Engineer: A phenylalanine stands out among the lysines and arginines of this site on bacterial ribosomal protein uL22.

The target is: MEVRAKLRFVRMGPRKARLVADLIRGKGSEEAVNILRFTQKAAAKIISKLLKSAIANATQKKSIDIDRLYVKQITVDQGPMMKRFMPRALGRATTIRKKTSHIQIVLDEK

The starting nanobody is: QVQLQESGGGLVQTGGSLRLSCKASGRTSLIYATAWSRQAPGKQREFVASISWIDDDTYYSGSVKGRFTVSRDNAKETVYLQMNDLKPEDSAVYYCAAETIIVDPTPDDDPLYWGRGTQVTVSS

Structure prediction before any mutation:
């Protein structure tokens, strides 16, 4: 039985998020939590919250044993680009584009 | 699954201050970000400020940066908008919105929940 969780509009570029997502793809749920706990990247905090939400849904609502769960899939899609304006010391206004991501995790029983 | 209630709006003089509150209830463990938006009559709703529930990172629109501060009290599940040096152009209905994790999503799920809004009026 699959359990899914999704985050949208994460203020992080998809490349940075994918680097962390790749660390947990295919791992057991408990191993994945530990990998993220010791990963010193901003994406790890975001992906950890997503993973824990999926685990909680699986264990509490579907009564699946955590030992049976693994990360079947984790995908990072590009979201819309956020614009940011910063005045410069020389009186110029600068547009800064910030990428966003959509992240989905799929847990399954092994 | 999440309800939001804004409070703290009112009438204030130019140069004055107000603090808005956004109280979250329901499945608040799914919230990962809260944003403030505002809408003046006849205008499009515009972004004001946001805060992450994960690391308290903040972001401000250029029109309010340096004057407004967004903060969060995790124990009360409440996000605040401190508005200083208010100007007549800040007059609007202020809305909070929560972005949530969606568990077992369907195509029709919308992760964005809105409050009812609170009126801020800045007089000359």
């Amino acid at each position: 039985m699959e359990v899914r969780a999704k985050l949208r509009f994460v203020r992080m570029g998809p490349r940075k998020a994918r680097l962390v997502a790749d660390l947990i793809r295919g791992k057991g749920s408990e191993e994945a939590v530990n990998i993220l706990r010791f990963t010193q990247k901003a994406a790890a905090k975001i992906i950890s919250k997503l993973l824990k939400s999926a685990i909680a849904n699986a264990t509490q609502k579907k009564s699946i044993d955590i030992d049976r769960l693994y990360v079947k899939q984790i995908t990072v899609d590009q979201g819309p680009m956020m614009k940011r304006f910063m005045p410069r010391a020389l009186g110029r206004a600068t547009t800064i584009r910030k990428k966003t991501s959509h992240i989905q995790i799929v847990l399954d029983e092994k | 699954q999440v309800q939001l209630q804004e409070s703290g709006g009112g009438l204030v003089q130019t140069g004055g201050s107000l603090r808005l509150s956004c109280k979250a209830s329901g499945r608040t463990s799914l919230i990962y970000a809260t944003a403030w938006s505002r809408q003046a009559p006849g205008k499009q709703r515009e972004f004001v400020a946001s805060i992450s529930w994960i690391d308290d990172d903040t972001y401000y629109s250029g029109s309010v940066k340096g004057r407004f501060t967004v903060s969060r009290d995790n124990a009360k599940e409440t996000v605040y908008l401190q508005m200083n040096d208010l100007k007549p152009e800040d007059s609007a209905v202020y809305y909070c919105a929560a972005e949530t994790i969606i568990v077992d999503p369907t195509p029709d799920d919308d992760p964005l929940y809105w409050g009812r809004g609170t009126q801020v009026t800045v007089s000359s």

Where does it sit?

Analyst: Its CDR3 lies along the target strand leading to that phenylalanine, Phe9, and the binder also meets the helix running from Lys45 toward Lys62. Numbering is sequential along each chain, with no antibody scheme. All structures and effects here come from a prediction model, and real binding may differ.

Engineer: What does Ile31→Glu do in the binder's CDR1?

Analyst: It is predicted to diminish binding greatly. Ile31 only grazes the target's Lys49, and with Glu the model cannot place the binder reliably. That slight contact doesn't explain the loss, but a nearby lysine evidently doesn't guarantee that an acid will fit.

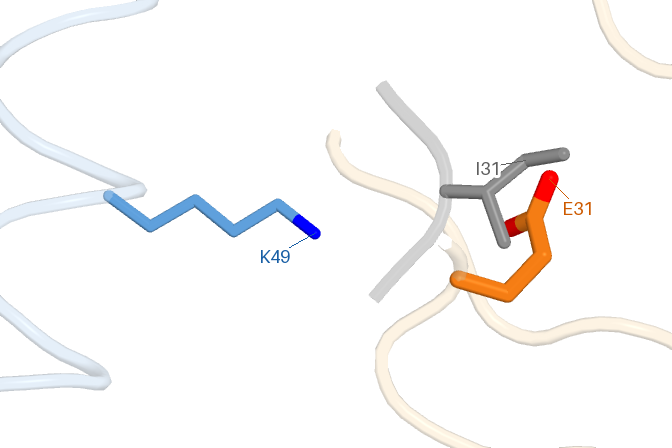
Ile31→Glu beside the target's Lys49, with the old side chain gray, the new one orange and target residues blue. Throughout, dashed lines are the polar contacts of just the one model drawn; only those that persist from model to model count as bonds in the text.

Engineer: And Ile102→Val/Pro105→Leu in CDR3?

Analyst: The pair is less likely to bind, by the model. Ile102 pairs backbone to backbone with the target's Lys6, and Pro105 rests against its Arg4. The variant has no dependable placement. A smaller side chain or the loss of proline's rigidity could be responsible.

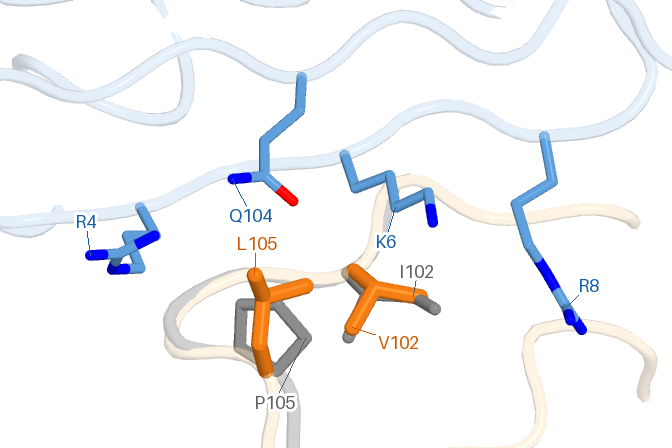
Ile102→Val/Pro105→Leu with the target's Arg4, Lys6 and Arg8.

Engineer: How about Ile54→Asp in CDR2?

Analyst: Predicted binding drops sharply. Ile54 lies against Lys45, Ile46 and Lys49 on the target's helix, while the Asp variant finds no convincing fit. Lysines have long hydrocarbon stems, so this patch probably offers a greasy surface that a short acid covers poorly.

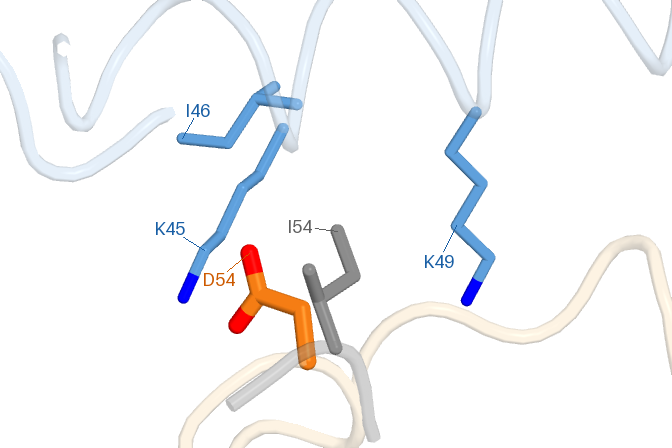
Ile54→Asp with the target's Lys45, Ile46 and Lys49.

Engineer: What comes of Ala33→Arg/Ala35→Met in CDR1?

Analyst: This round is predicted to boost binding, and it becomes the current lead. Neither alanine holds a steady contact. Arg33 now brushes the target's Phe9, Arg11 and Phe85, and Met35 settles against Phe85. The binder shifts, and its Tyr32 leaves the target's Lys49. Longer reach may help, though the swaps aren't separated here.

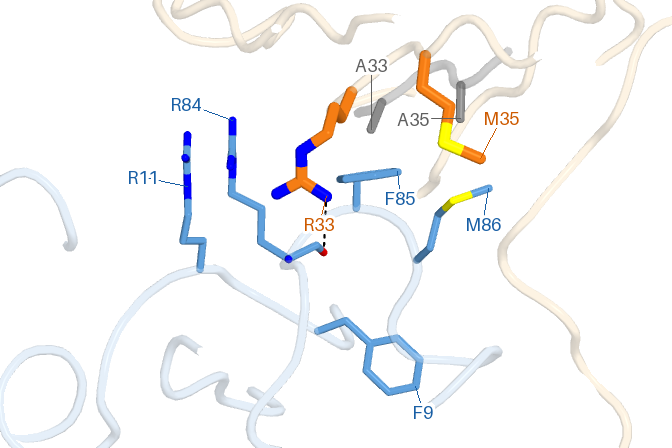
Ala33→Arg/Ala35→Met near the target's Phe9, Arg11 and Phe85.

Engineer: On that lead, what about Glu99→Trp/Ile101→Gln in CDR3?

Analyst: By the model, it is far less likely to bind. In the lead, Glu99 touches the target's Phe85, and Ile101 nestles among its Leu7, Lys49, Leu50 and Ser53. The variant's position is uncertain. A polar amide may suit that largely hydrophobic spot badly, or tryptophan may be too bulky.

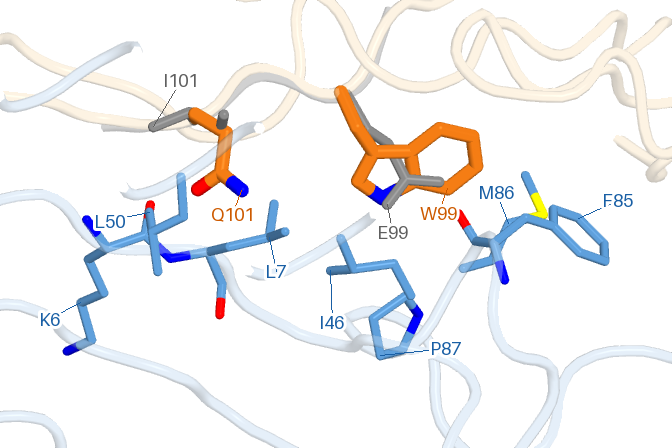
Glu99→Trp/Ile101→Gln laid onto the earlier complex, near the target's Leu7, Leu50 and Phe85.

Engineer: What happens with Asp104→Lys, also in CDR3?

Analyst: A large loss of binding is predicted. Asp104 hydrogen-bonds to the target's Arg4 backbone and to Asn57, and forms a salt bridge with its Lys62. With lysine, no reliable complex emerges. Reversing the charge would replace that attraction with repulsion.

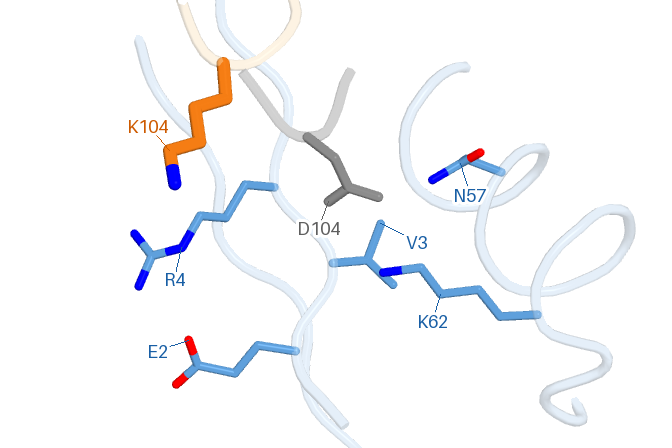
Asp104→Lys laid onto the earlier complex, near the target's Arg4, Asn57 and Lys62.

Engineer: And Ser50→Ala/Val103→Met, in CDR2 and CDR3?

Analyst: Together they are more likely to bind, by the model, and both join the current lead. Position 50 has no lasting target contact either way. Val103 touches only the target's Asn57, whereas Met103 also reaches Ala5, Ser53 and Ala54, plausibly filling the space between strand and helix. As the binder shifts, its Ile102 gains the target's Arg8, while Ile101 loses Ser53 and Asp104 loses Asn57. The gain belongs to the pair.

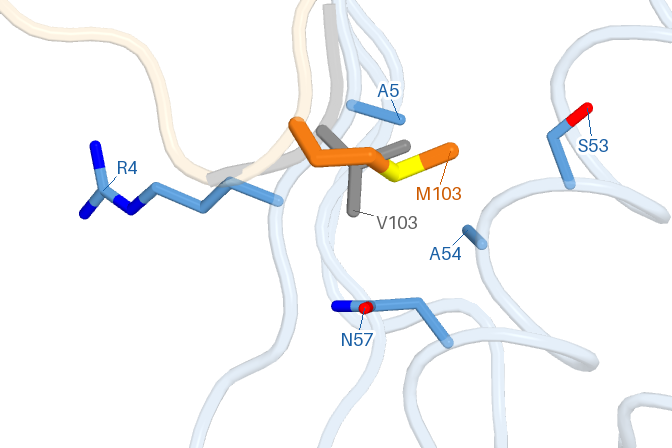
Val103→Met with the target's Ala5, Ser53, Ala54 and Asn57.

Engineer: How does Tyr59→Val fare in CDR2?

Analyst: It is predicted to diminish binding. Tyr59, which starts out against the target's Arg84, by now leans on Arg11. Valine keeps that contact, but perhaps covers the arginine less well than a flat ring does.

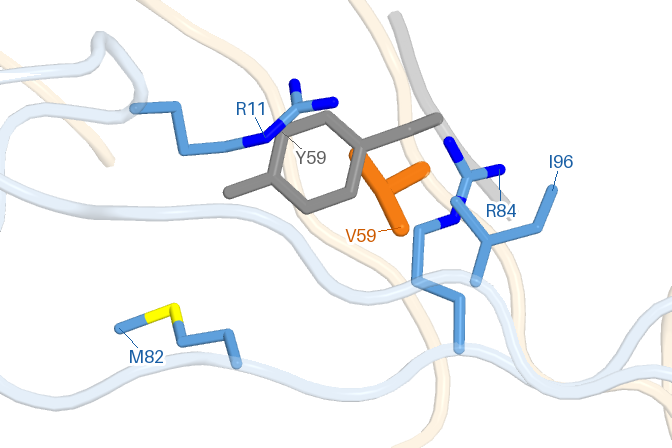
Tyr59→Val near the target's Arg11 and Arg84.

Engineer: What about Arg33→Asn?

Analyst: That makes the design much less likely to bind, by the model. In the current lead, Arg33 hydrogen-bonds to the backbone of the target's Phe9. Asparagine keeps no steady contact, and the binder moves. Arginine's reach seems to matter, even on this positively charged surface.

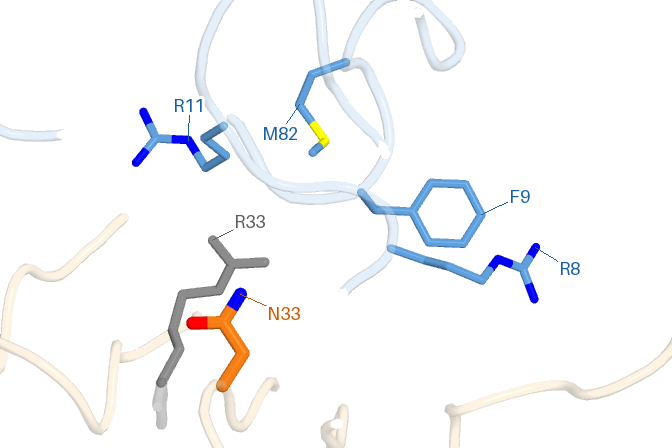
Arg33→Asn near the target's Arg8, Phe9 and Arg11.

Engineer: And Glu99→Leu?

Analyst: The model predicts a boost in binding, so Leu99 enters the current lead. Glu99 at this stage skims the target's Arg8 and Phe9, and leucine skims just Phe9. Nearby, the binder's Arg33 gains packing against Arg11, and its Pro111 against Phe9. The benefit may be indirect, with a nonpolar residue letting its neighbours settle.

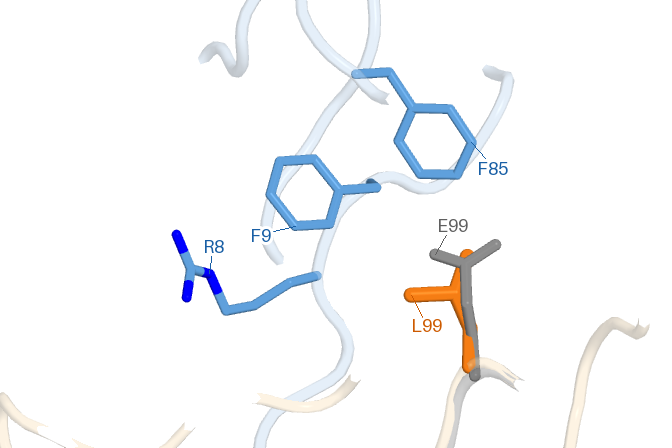
Glu99→Leu with the target's Arg8, Phe9 and Phe85.

Engineer: What does Ile102→Leu do?

Analyst: It is expected to diminish binding severely. Ile102 pairs with the backbone of the target's Lys6 and lies against its Arg8, but the leucine variant cannot be placed with confidence. Isoleucine branches close to the backbone, which favors a strand shape. Branching may not be the whole story, since valine shares it and is part of a losing pair.

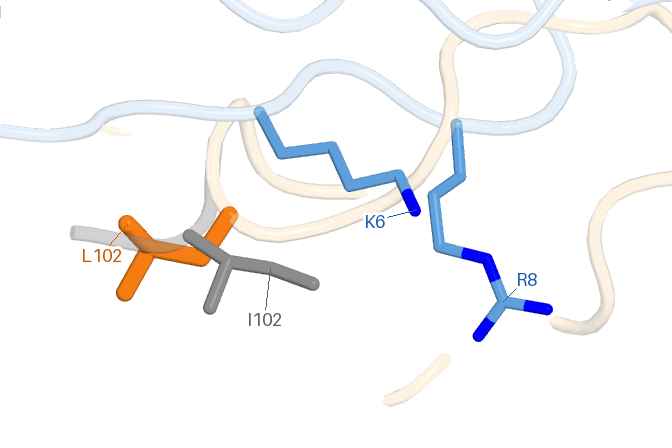
Ile102→Leu laid onto the earlier complex, beside the target's Lys6 and Arg8.

Engineer: And Ile101→Pro/Ile102→Glu?

Analyst: Binding is far less likely, by the model. The isoleucines cover the target's Leu7, Lys49, Leu50 and Arg8, and the variant has no trustworthy arrangement. Proline can disrupt a strand and glutamate gives up hydrophobic surface, so either could unsettle the pairing with the target's Lys6.

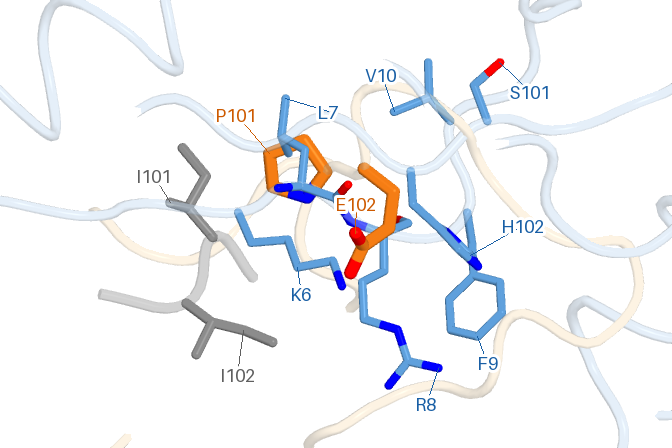
Ile101→Pro/Ile102→Glu laid onto the earlier complex, along the target's Lys6, Leu7 and Arg8.

Engineer: How about Arg27→Lys/Leu99→Ala, in CDR1 and CDR3?

Analyst: These are predicted to diminish binding. Lys27, like arginine, leaves a positive charge near the target's Lys61. Ala99 loses the light touch on Phe9, and the binder's Arg33 stops packing against Arg11, although its Tyr32 and Ile101 regain the target's Lys49 and Ser53. That fits a supporting role for leucine, without clearing Lys27.

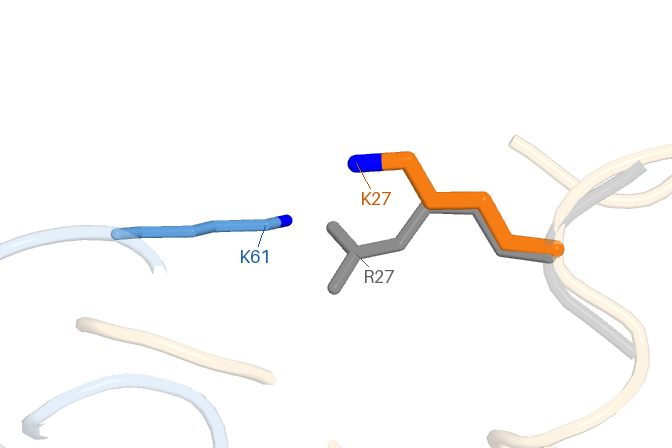
Arg27→Lys beside the target's Lys61.

Engineer: What does Asp104→Ser do?

Analyst: Predicted binding falls steeply. Asp104 holds the target's Arg4 backbone and Lys62, and the serine variant yields no reliable complex. Serine can form hydrogen bonds but no salt bridge, which suggests that polarity alone is insufficient.

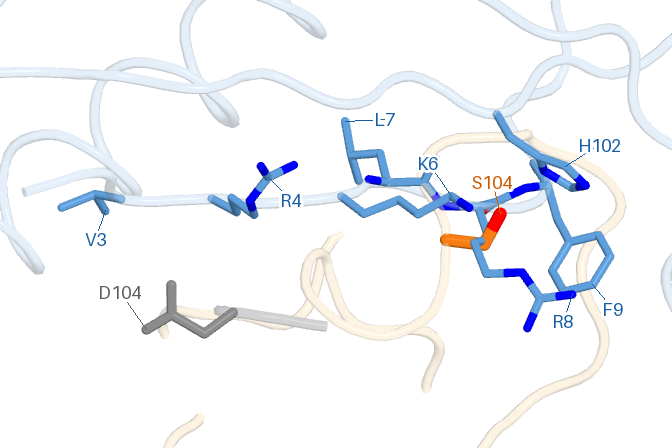
Asp104→Ser laid onto the earlier complex, near the target's Val3, Arg4 and Lys6.

Engineer: And Ile101→Glu/Pro105→Leu?

Analyst: The model finds this pair much less likely to bind. Ile101 sits against the target's Leu7, Lys49 and Leu50, and Pro105 against Arg4 and Lys6. The variant's placement is unresolved. Burying a charge between leucines could be costly, but Pro105→Leu also appears in an earlier loss, so the blame can't be divided.

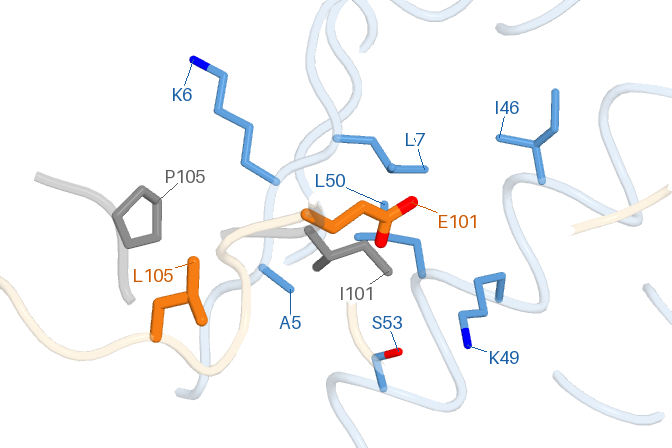
Ile101→Glu/Pro105→Leu laid onto the earlier complex, near the target's Lys6, Leu7, Lys49 and Leu50.

Engineer: What comes of Tyr59→Trp/Pro111→Phe, in CDR2 and CDR3?

Analyst: The prediction is for diminished binding. Trp59 still meets the target's Arg11, and Phe111 still meets Arg8 and Phe9, while the binder's Pro105 slips off Lys6. The bigger rings find no new partners and may disturb the fit.

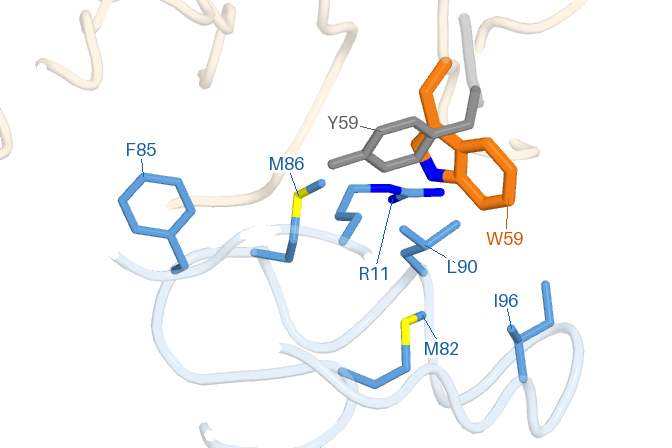
Tyr59→Trp near the target's Arg11, Met82 and Phe85.

Engineer: And Asp104→Tyr?

Analyst: It is predicted to diminish binding greatly. The model finds no secure fit once aspartate's links to the target's Arg4 and Lys62 are at stake. Tyrosine, serine and lysine differ widely in size, yet all lose heavily, which points to the negative charge they lack.

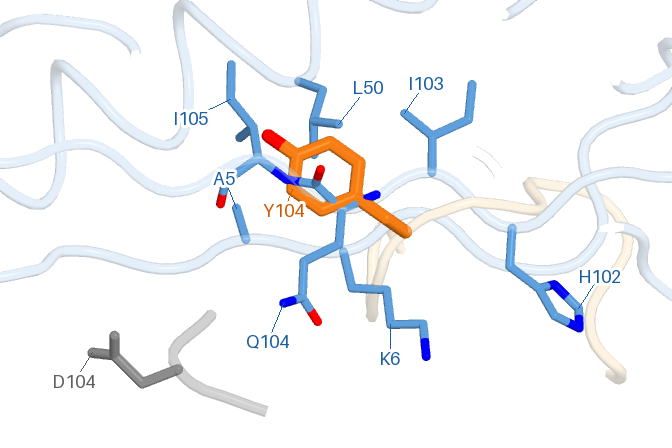
Asp104→Tyr laid onto the earlier complex, near the target's Ala5, Lys6 and Leu50.

Engineer: What about Asp110→Trp in CDR3?

Analyst: Predicted binding is essentially unchanged, and the current lead keeps Asp110. The aspartate has no steady target contact, while tryptophan lies against the target's Arg8 and Phe9. Added contact need not bring a gain, and here it may be offset by losing an acid near a basic surface.

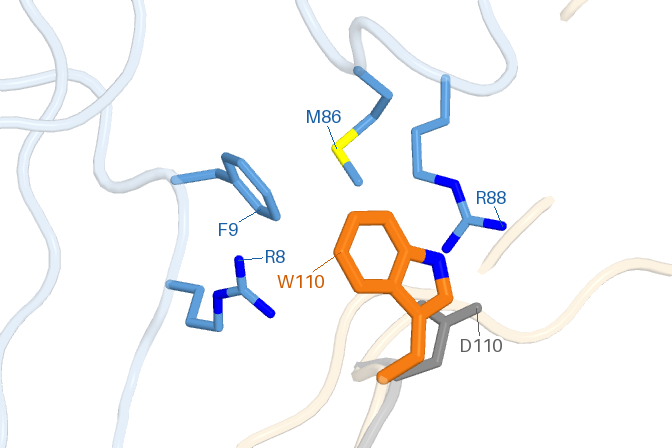
Asp110→Trp with the target's Arg8 and Phe9.

Engineer: And Met35→Ala/Met103→Val?

Analyst: Restoring these starting residues makes binding less likely, by the model. Met35 by now has no steady target contact, and neither does alanine. Val103 keeps the target's Asn57 but gives up Ala5, Ser53 and Ala54. The binder's Ile101 and Asp104 recover Ser53 and Asn57, while its Ile102 and Pro105 lose Arg8 and Lys6. This supports a filling role for Met103, though Met35 might contribute from within the nanobody.

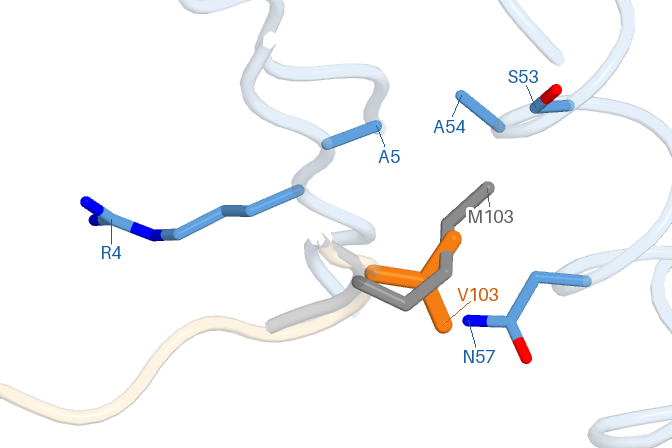
Met103→Val with the target's Ala5, Ser53, Ala54 and Asn57.

Engineer: Which design comes out best overall?

Analyst: The one carrying Ala33→Arg/Ala35→Met/Ser50→Ala/Glu99→Leu/Val103→Met. By the model, it is far more likely to bind than the starting nanobody, and its interface is predicted with confidence.

Its sequence is: QVQLQESGGGLVQTGGSLRLSCKASGRTSLIYRTMWSRQAPGKQREFVAAISWIDDDTYYSGSVKGRFTVSRDNAKETVYLQMNDLKPEDSAVYYCAALTIIMDPTPDDDPLYWGRGTQVTVSS

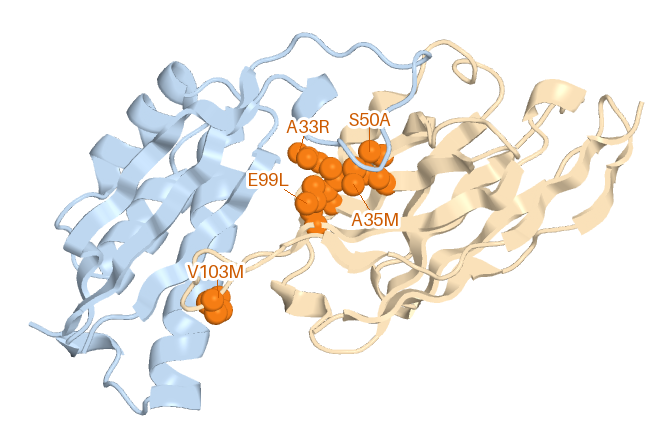
The whole final complex, with the target pale blue, the binder pale orange and side chains that differ from the start as orange spheres.

Engineer: So what does this target want from a binder?

Analyst: The predictions favor a CDR3 that pairs with the target's strand at Arg4 and Lys6. They favor isoleucine at binder position 102, and an acid, Asp104, facing the target's Lys62. Hydrophobic Ile101 and a long, flexible Met103 sit between strand and helix, with Pro105 and Pro111 resting along the strand, though these four are judged only in paired swaps.

Around that core, the model prefers Ile54 on the helix's hydrophobic patch, a long Arg33 reaching the target's Phe9 backbone, Tyr59 against its Arg11, and nonpolar Leu99 beside its Phe9.

The predictions argue against removing the acid at binder position 104, shortening Arg33, reshaping Ile102, or adding bulk merely to gain contact. They also disfavor acids at binder positions 31 and 54, despite the lysines nearby. On this basic target, negative charge is favored where it makes a specific salt bridge, while much of the remaining surface favors closely fitting hydrophobic side chains.